# Redesigning a nanobody against a DUF4031 domain-containing protein

The target is a DUF4031 domain-containing protein from Pseudomonadota.

Target sequence: MTVYVDDMRAQVGPHVLCHMIADTEAELHAMADAIGQPRHRYQGDHYDISWAQRARAVALGAMEITMRQAGSMHSRRKQLGFLGSPHDAVQWLRAHVASTRGRM

Starting nanobody, numbered sequentially rather than by an antibody scheme: QVQLVESGGALVQPGGSLRLSCAASGFTVGSYVMRWYRQAPGKEREWVATIFRFINSGAYEDSVKGRFTISRDDARNTVYLQMNSLKPEDTAVYYCAKEDTNPATPESYYSWGQGTQVTVSS

Modelled complex:
Amino acid sequence: MTVYVDDMRAQVGPHVLCHMIADTEAELHAMADAIGQPRHRYQGDHYDISWAQRARAVALGAMEITMRQAGSMHSRRKQLGFLGSPHDAVQWLRAHVASTRGRM
Amino acid sequence: QVQLVESGGALVQPGGSLRLSCAASGFTVGSYVMRWYRQAPGKEREWVATIFRFINSGAYEDSVKGRFTISRDDARNTVYLQMNSLKPEDTAVYYCAKEDTNPATPESYYSWGQGTQVTVSS
């Protein structure tokens, strides 16, 4: 998949924010431009976007995921170098955590 | 039934231009994220370009940016890849892909065409 938006509802002043991530930086930045999120808001691996911007991203083809899926995909990218599918991300993380805890 | 048919692949000299077409049936190209991928012999399939739903903007892989342009014609239900300043390293089979909006598994995230061969030979 290409661009993902999670279901976080973080209140920051008058705004409610969620995360936007993507398989490639190029697709992430292109979606950010299309939804009116300035490049200087880039956090090095994602954007924090408003729920209004989230709705625009989904209309343009971003896939909706859960916060748990986004967190699991972030962990997978740190470990393996790619986000992979949101479909199996939570299961992958559970297996990874179980493996590391089994050593203790 | 979703079908994608790529065409326009050819043998061209370095510096030449080609336009690839991806004719779609079973769905409306404007309503889906559409992509081009390419695969050179012995290499993995790699992403080339993306066009978002409903708008004429998208993204490009760094090595093709400024040379390739993805677009679509909703009236013909067709996606295009305009390739300019072609280089030998652009030699590959080019595939059009439709993003599935509700994939059951990772393997079914895209619907693919059969591909069209582009050869850039000096």

Every structure and binding effect here is a prediction, and nothing has been measured.

## F52M+R53L+E99W

With F52M+R53L+E99W, the binder's predicted association with the target deteriorates sharply from the starting design, our incumbent. In the binder's CDR2, F52 rests on target A30 and M31, while R53 lies against target L60 and G61 and hydrogen-bonds to the backbone of V58 and L60. Binder E99, in CDR3, only grazes target M1 and T2. The mutant cannot be placed reliably on the target, and I can't divide the blame among its changes.

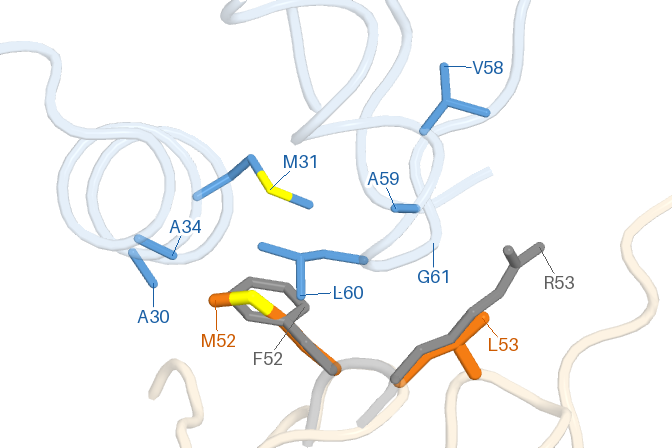
R53L and F52M, with old side chains in gray, new ones in orange, and target residues including A30, M31, V58 and L60 in blue. Only one of the repeated predictions is pictured each time, with dashes for its possible hydrogen bonds; the text follows the consensus of the predictions, so the two can differ.

## E107D

E107D is likely, relative to the incumbent, detrimental to predicted binding. Neither acid makes a lasting target contact from this CDR3 position. Nearby, though, binder P103 leaves target M63, and binder A104 loses its backbone hydrogen bond to target H87. My inference is that the shorter side chain alters how the loop sits.

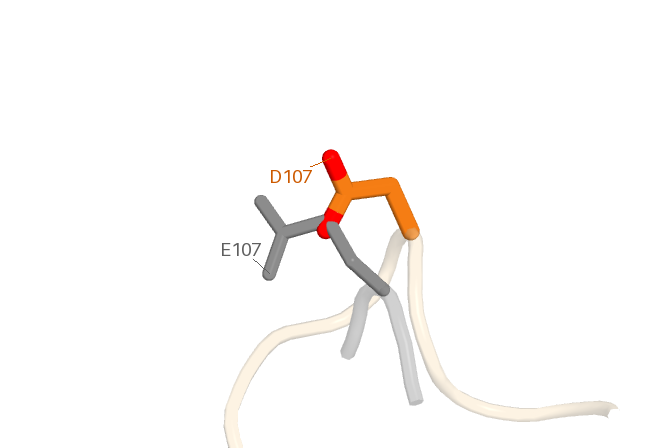
E107D, with no target residue near enough to draw.

## S108P

If I had to sum up the prediction for S108P in a word, it'd be neutral. The proline meets target M63, where serine has no regular partner, and binder T105 and E107 settle against target H87. In exchange, binder P103 and A104 give up their contacts with those same target residues. It looks like an even trade, and the incumbent stays.

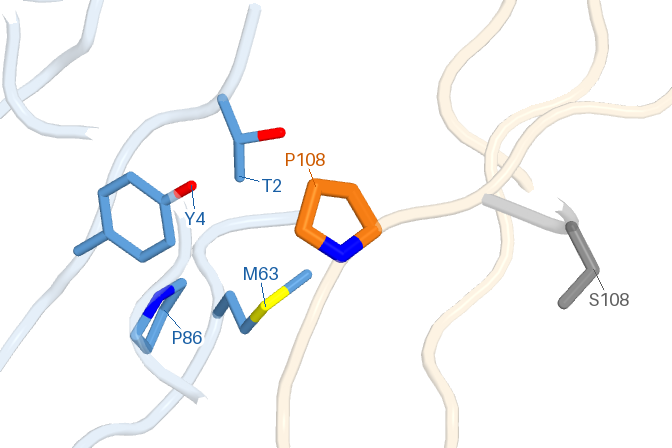
S108P near target T2, Y4, M63 and P86, with the old binder overlaid on the new pose.

## F52I+G58L+Y109F

With F52I+G58L+Y109F, modelled association falls steeply. These changes remove the binder's ring from target A30 and M31, add bulk where glycine skims A30, and delete the tyrosine hydroxyl from a residue that hydrogen-bonds to target S85. Any of them could hurt, and there is no trustworthy bound structure to help decide.

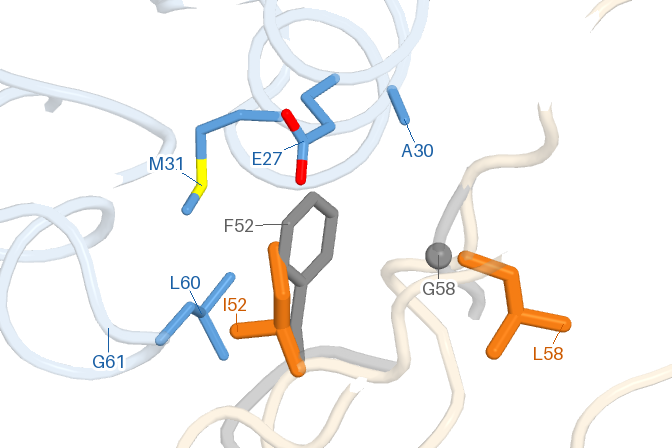
F52I and G58L overlaid on the earlier pose, near target E27, A30, M31 and L60.

## V33Y+R35H+E99P

V33Y+R35H+E99P is predicted to be highly detrimental to binding. In the incumbent's CDR1, the small V33 sits against target G61, while R35 lies along target M1 and T2 and forms a salt bridge with E27. The mutant finds no convincing placement. Tyrosine may crowd the surface, histidine is a short and mostly uncharged substitute for arginine, and proline may distort CDR3.

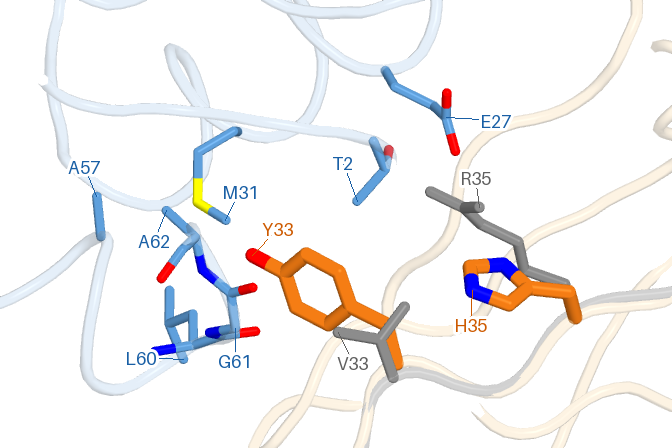
V33Y and R35H overlaid on the earlier pose, near target T2, E27, L60 and G61.

## R35Y

My word for the R35Y prediction is worse, and by a wide margin. This change alone leaves the binder without a dependable pose. Tyrosine is large, but it offers no positive charge to target E27, so I suspect the salt bridge is an important anchor.

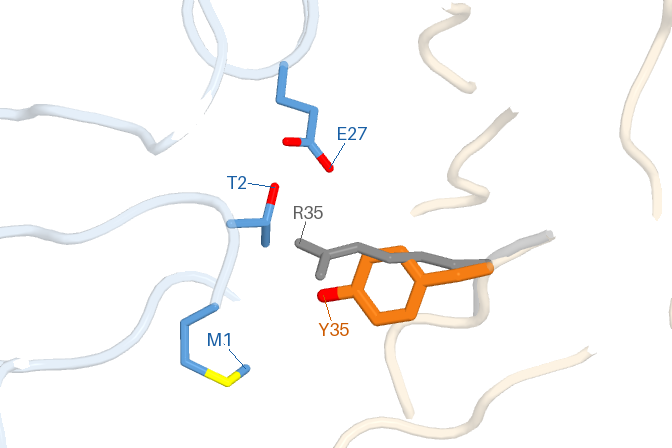
R35Y overlaid on the earlier pose, beside target M1, T2 and E27.

## F52Y

With F52Y, computed association deteriorates badly. Adding just a hydroxyl is enough to make the binder's placement uncertain. Phenylalanine sits on the nonpolar A30 and M31 of a target helix, where there may be neither room nor a hydrogen-bond partner for a polar tip.

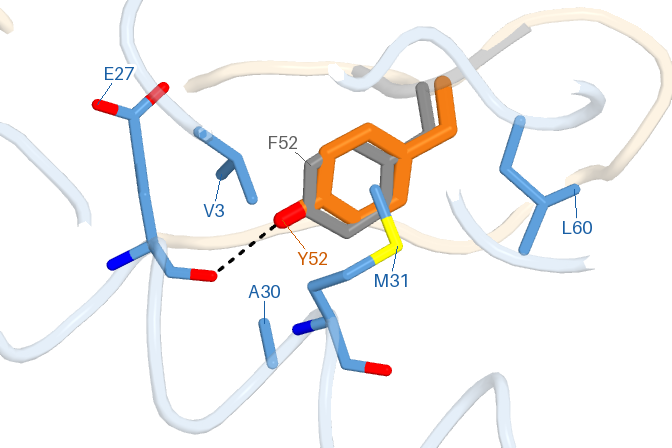
F52Y among target V3, E27, A30, M31 and L60.

## R53K+F54N+A59V

Relative to the incumbent, R53K+F54N+A59V is expected to be very damaging to binding. Binder K53 keeps the backbone-to-backbone bond with target L60 but loses arginine's bond to the backbone of target V58. Binder N54 replaces aromatic packing on target A59 with a hydrogen bond to its backbone. The binder's own position 59, now valine, reaches target A30 as well as A26 and E27.

Elsewhere, binder F52 picks up target V3 and E27, while binder A104 loses its bond to target H87. The added contacts apparently don't repay the losses, though no single change is isolated.

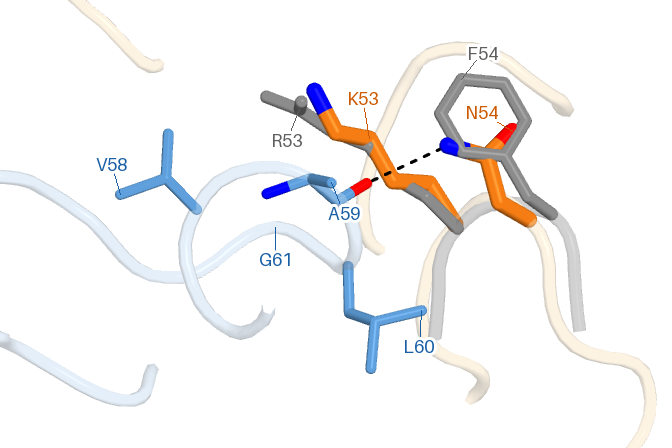
R53K and F54N against target V58, A59, L60 and G61.

## R53L

Summed up briefly, R53L is predicted to be much worse. No reliable complex emerges. Leucine could in principle supply nonpolar contact with target L60, but its side chain cannot donate a hydrogen bond to the target backbone at V58, which may be what this site needs.

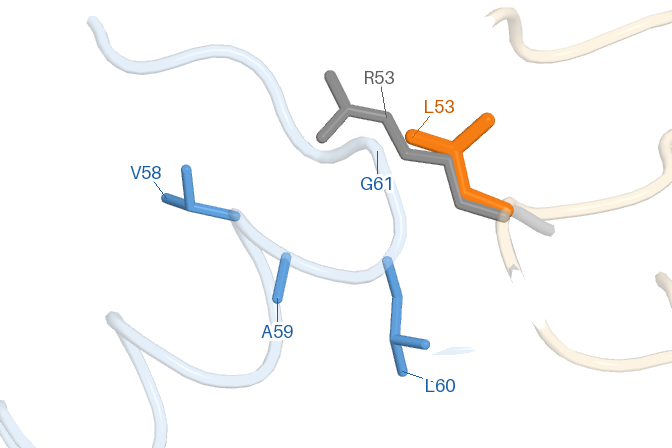
R53L beside target V58, A59, L60 and G61.

## R53H

With R53H, predicted association drops heavily, and the binding mode is again unresolved. Histidine can donate hydrogen bonds, so polarity alone seems insufficient. Target V58 to L60 form the end of a helix, where exposed carbonyls would suit arginine's reach and charged, branching tip.

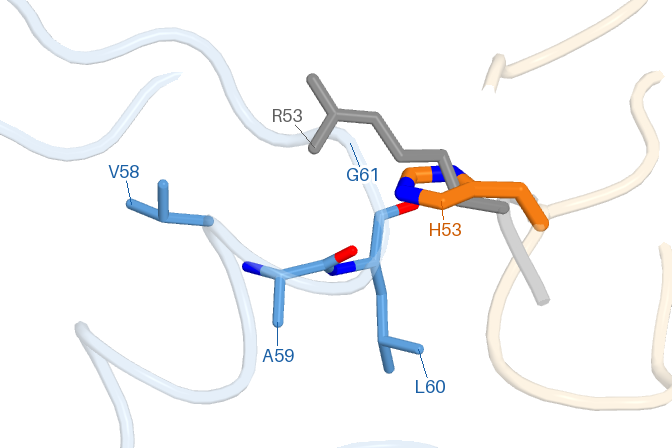
R53H overlaid on the earlier pose, beside target V58, A59, L60 and G61.

## I55W

I55W is likely to do severe harm to modelled binding. Binder I55 makes a compact hydrophobic contact with target L60, whereas the tryptophan mutant has no well-defined position on the target. The indole may be too large or the wrong shape.

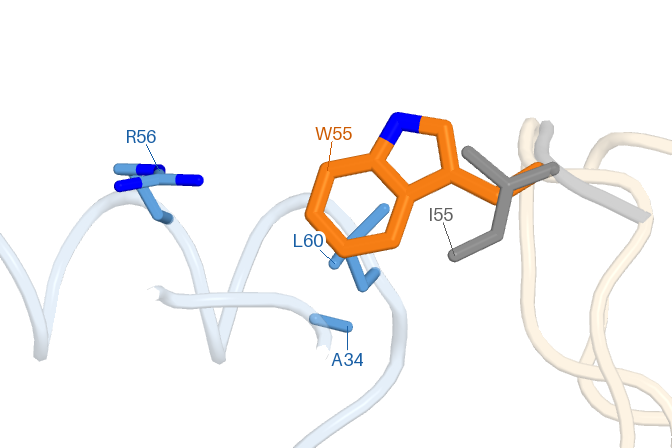
I55W overlaid on the earlier pose, near target A34, R56 and L60.

## E99Q

In a word, the prediction for E99Q is better. Glutamate only brushes target M1 and T2, but glutamine hydrogen-bonds to target T2 and the backbone of G61. Binder Y109 also gains contact with target M63. The amide keeps nearly the same shape while dropping the charge and adding a donor, which plausibly suits these uncharged partners. This mutant becomes the incumbent.

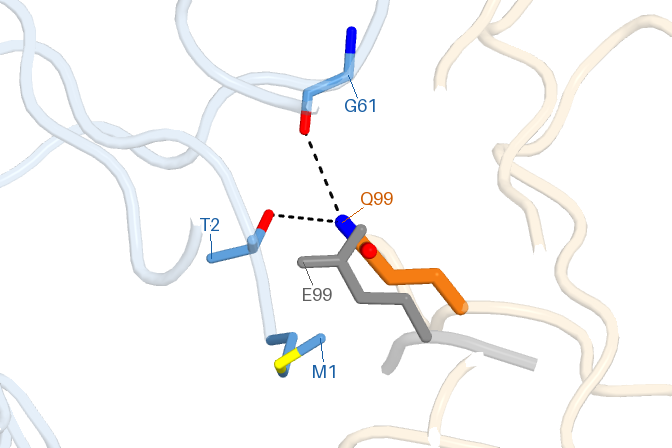
E99Q with target M1, T2 and G61.

## P106S

With P106S, the binder's predicted association improves. In the incumbent, binder P106 makes only glancing contact with target S85 and H87, whereas serine nestles against target P86. Binder R35, T101 and E107 gain contacts with target M1, M63 and H87, respectively. Meanwhile binder P103 and Y109 leave M63, and binder Q99 loses its bond to target G61.

Removing proline's backbone constraint may let CDR3 find a better overall fit. P106S is carried forward with E99Q.

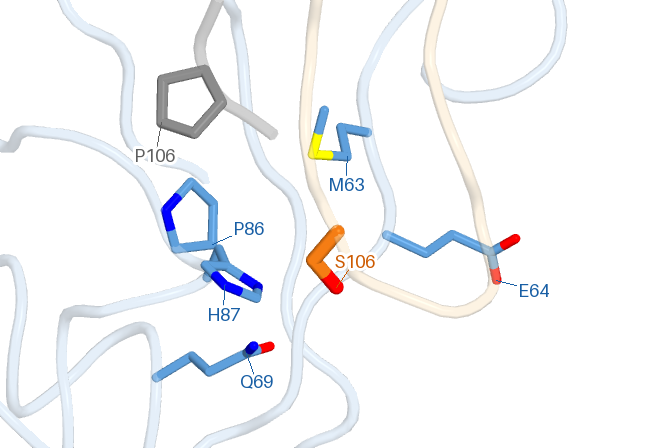
P106S near target M63, Q69, P86 and H87, with the old binder overlaid on the new pose.

## R53K+T105Q+Y110L

Against the new incumbent, R53K+T105Q+Y110L is predicted to be detrimental to binding. Binder K53 again keeps target L60 and G61 but misses the V58 backbone. Binder T105's backbone bond to target H87 fades to a faint touch with glutamine, and leucine loses binder Y110's bond to the backbone of target M1. Binder F54 and E107 also come away from target A59 and H87. Each changed position gives something up, so I can't single one out.

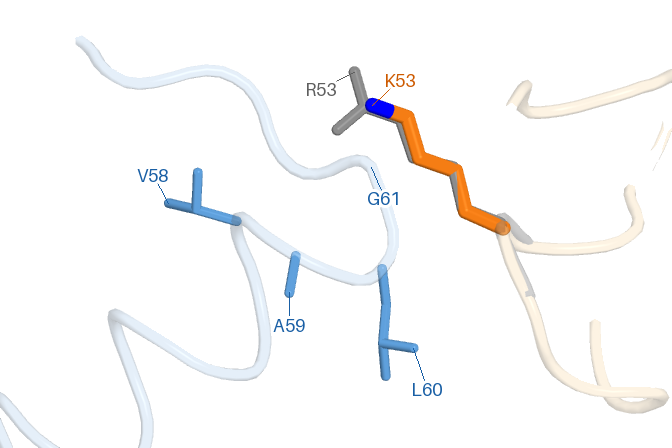
R53K beside target V58, A59, L60 and G61.

## E107D on the E99Q+P106S background

If I had to give the computed effect of E107D one word, it'd be worse. Binder E107 now leans on target H87, and aspartate loses that contact, although binder R35 gains one with target T2. Shorter reach may contribute, but this change also hurts the starting design, where E107 has no firm contact. An effect on loop shape would fit both cases.

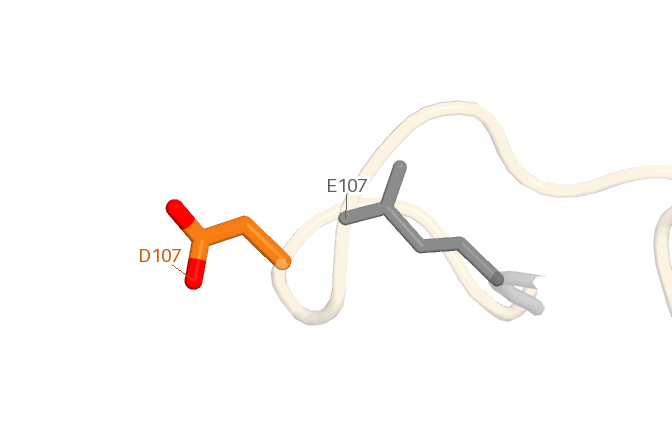
E107D with the old binder overlaid on the new pose and no target residue within drawing range.

## S108P on the E99Q+P106S background

With S108P, modelled association seems to deteriorate. Serine hardly reaches target T2 and M63, while proline sits against M63. Binder E107 gains a hydrogen bond to target S85, but binder T50 loses its packing against target E27. These contacts don't clearly explain the decline. Since the same change is neutral in the starting design, its effect appears to depend on the rest of CDR3.

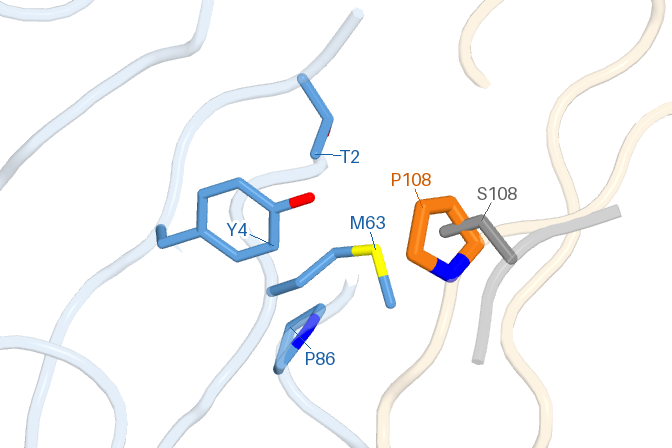
S108P with target T2, Y4, M63 and P86.

## I55W on the E99Q+P106S background

Relative to the incumbent, I55W is expected to be strongly detrimental to binding. This time there is a structure to inspect: tryptophan keeps target L60 and extends to A34. Binder E107 gains a bond to target S85, while binder A59 lifts off target A26. The big ring may disturb the seating of CDR2, which would fit its poor showing in both backgrounds.

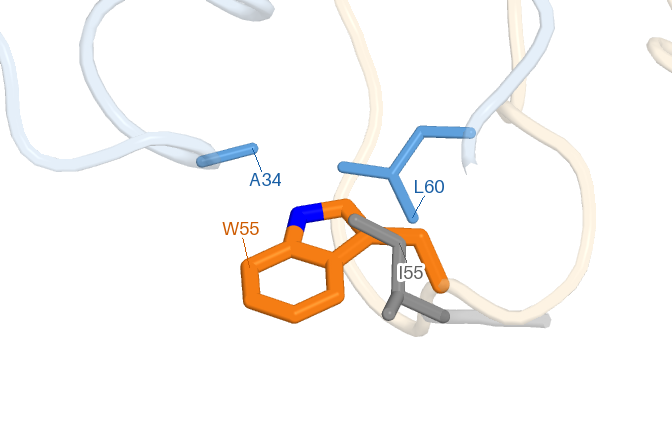
I55W against target A34 and L60.

## G58W

My short verdict on the G58W prediction is far worse. Binder G58 just skims target A30, and with tryptophan there the complex cannot be modelled with confidence. The position may lack space or need glycine's backbone freedom. Either would also fit the earlier mutant containing G58L.

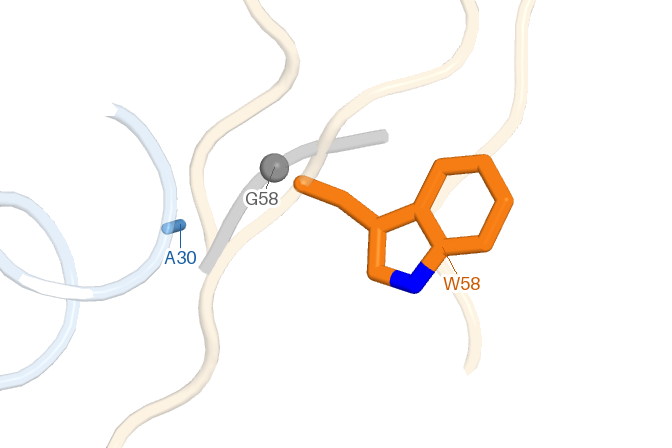
G58W beside target A30.

## T101N+S108Q+Y110D

With T101N+S108Q+Y110D, predicted association with the target improves. Binder N101 keeps threonine's contact with target M63, and binder Q108 lies against M63 where serine scarcely reaches. Binder Q99 regains its bond to the backbone of target G61. Binder D110 has no persistent partner, so tyrosine's bond to the backbone of target M1 is lost.

Glutamine may reach M63 without proline's constraint on the loop, but the credit belongs to the whole set, which is carried forward.

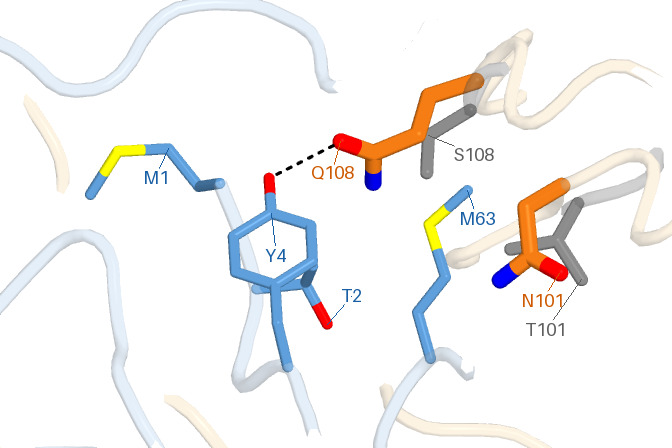
S108Q and T101N near target M1, T2, Y4 and M63.

## What this target wants from a binder

The best design overall is E99Q+T101N+P106S+S108Q+Y110D, predicted to bind far better than the start. All its changes lie in CDR3.

Final sequence: QVQLVESGGALVQPGGSLRLSCAASGFTVGSYVMRWYRQAPGKEREWVATIFRFINSGAYEDSVKGRFTISRDDARNTVYLQMNSLKPEDTAVYYCAKQDNNPATSEQYDSWGQGTQVTVSS

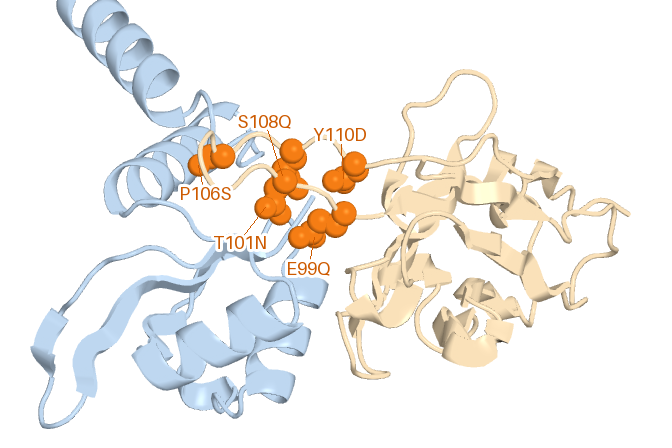
The whole final complex, with the target in pale blue, the binder in pale orange and side chains that differ from the start as orange spheres.

The predictions favor preserving the binder's grip on the target helix around E27. That means positively charged R35 for the salt bridge, T50 for a hydrogen bond, W47 and binder A59 for packing, and a plain phenyl ring at 52 against target A30 and M31. Along target V58 to G61, they favor arginine at binder 53 for bonds to the backbone, flanked by the modest aliphatic V33 and I55.

In CDR3, they favor uncharged polar side chains at several positions. Binder Q99 bonds to target T2 and G61, and binder S106 touches target P86 and, in the final design, bonds to Q69. Binder N101 and Q108 meet target M63, though they are supported only as a set with D110. Binder 107, next to target H87, does better as glutamate than aspartate.

The predictions argue against tryptophan at binder 55 or 58, a hydroxyl on F52, the tested replacements for R35 and R53, and proline at 108 once Q99 and S106 are present. Extra contact alone is a poor guide, since several mutants touch new parts of this target and are still predicted to bind less well.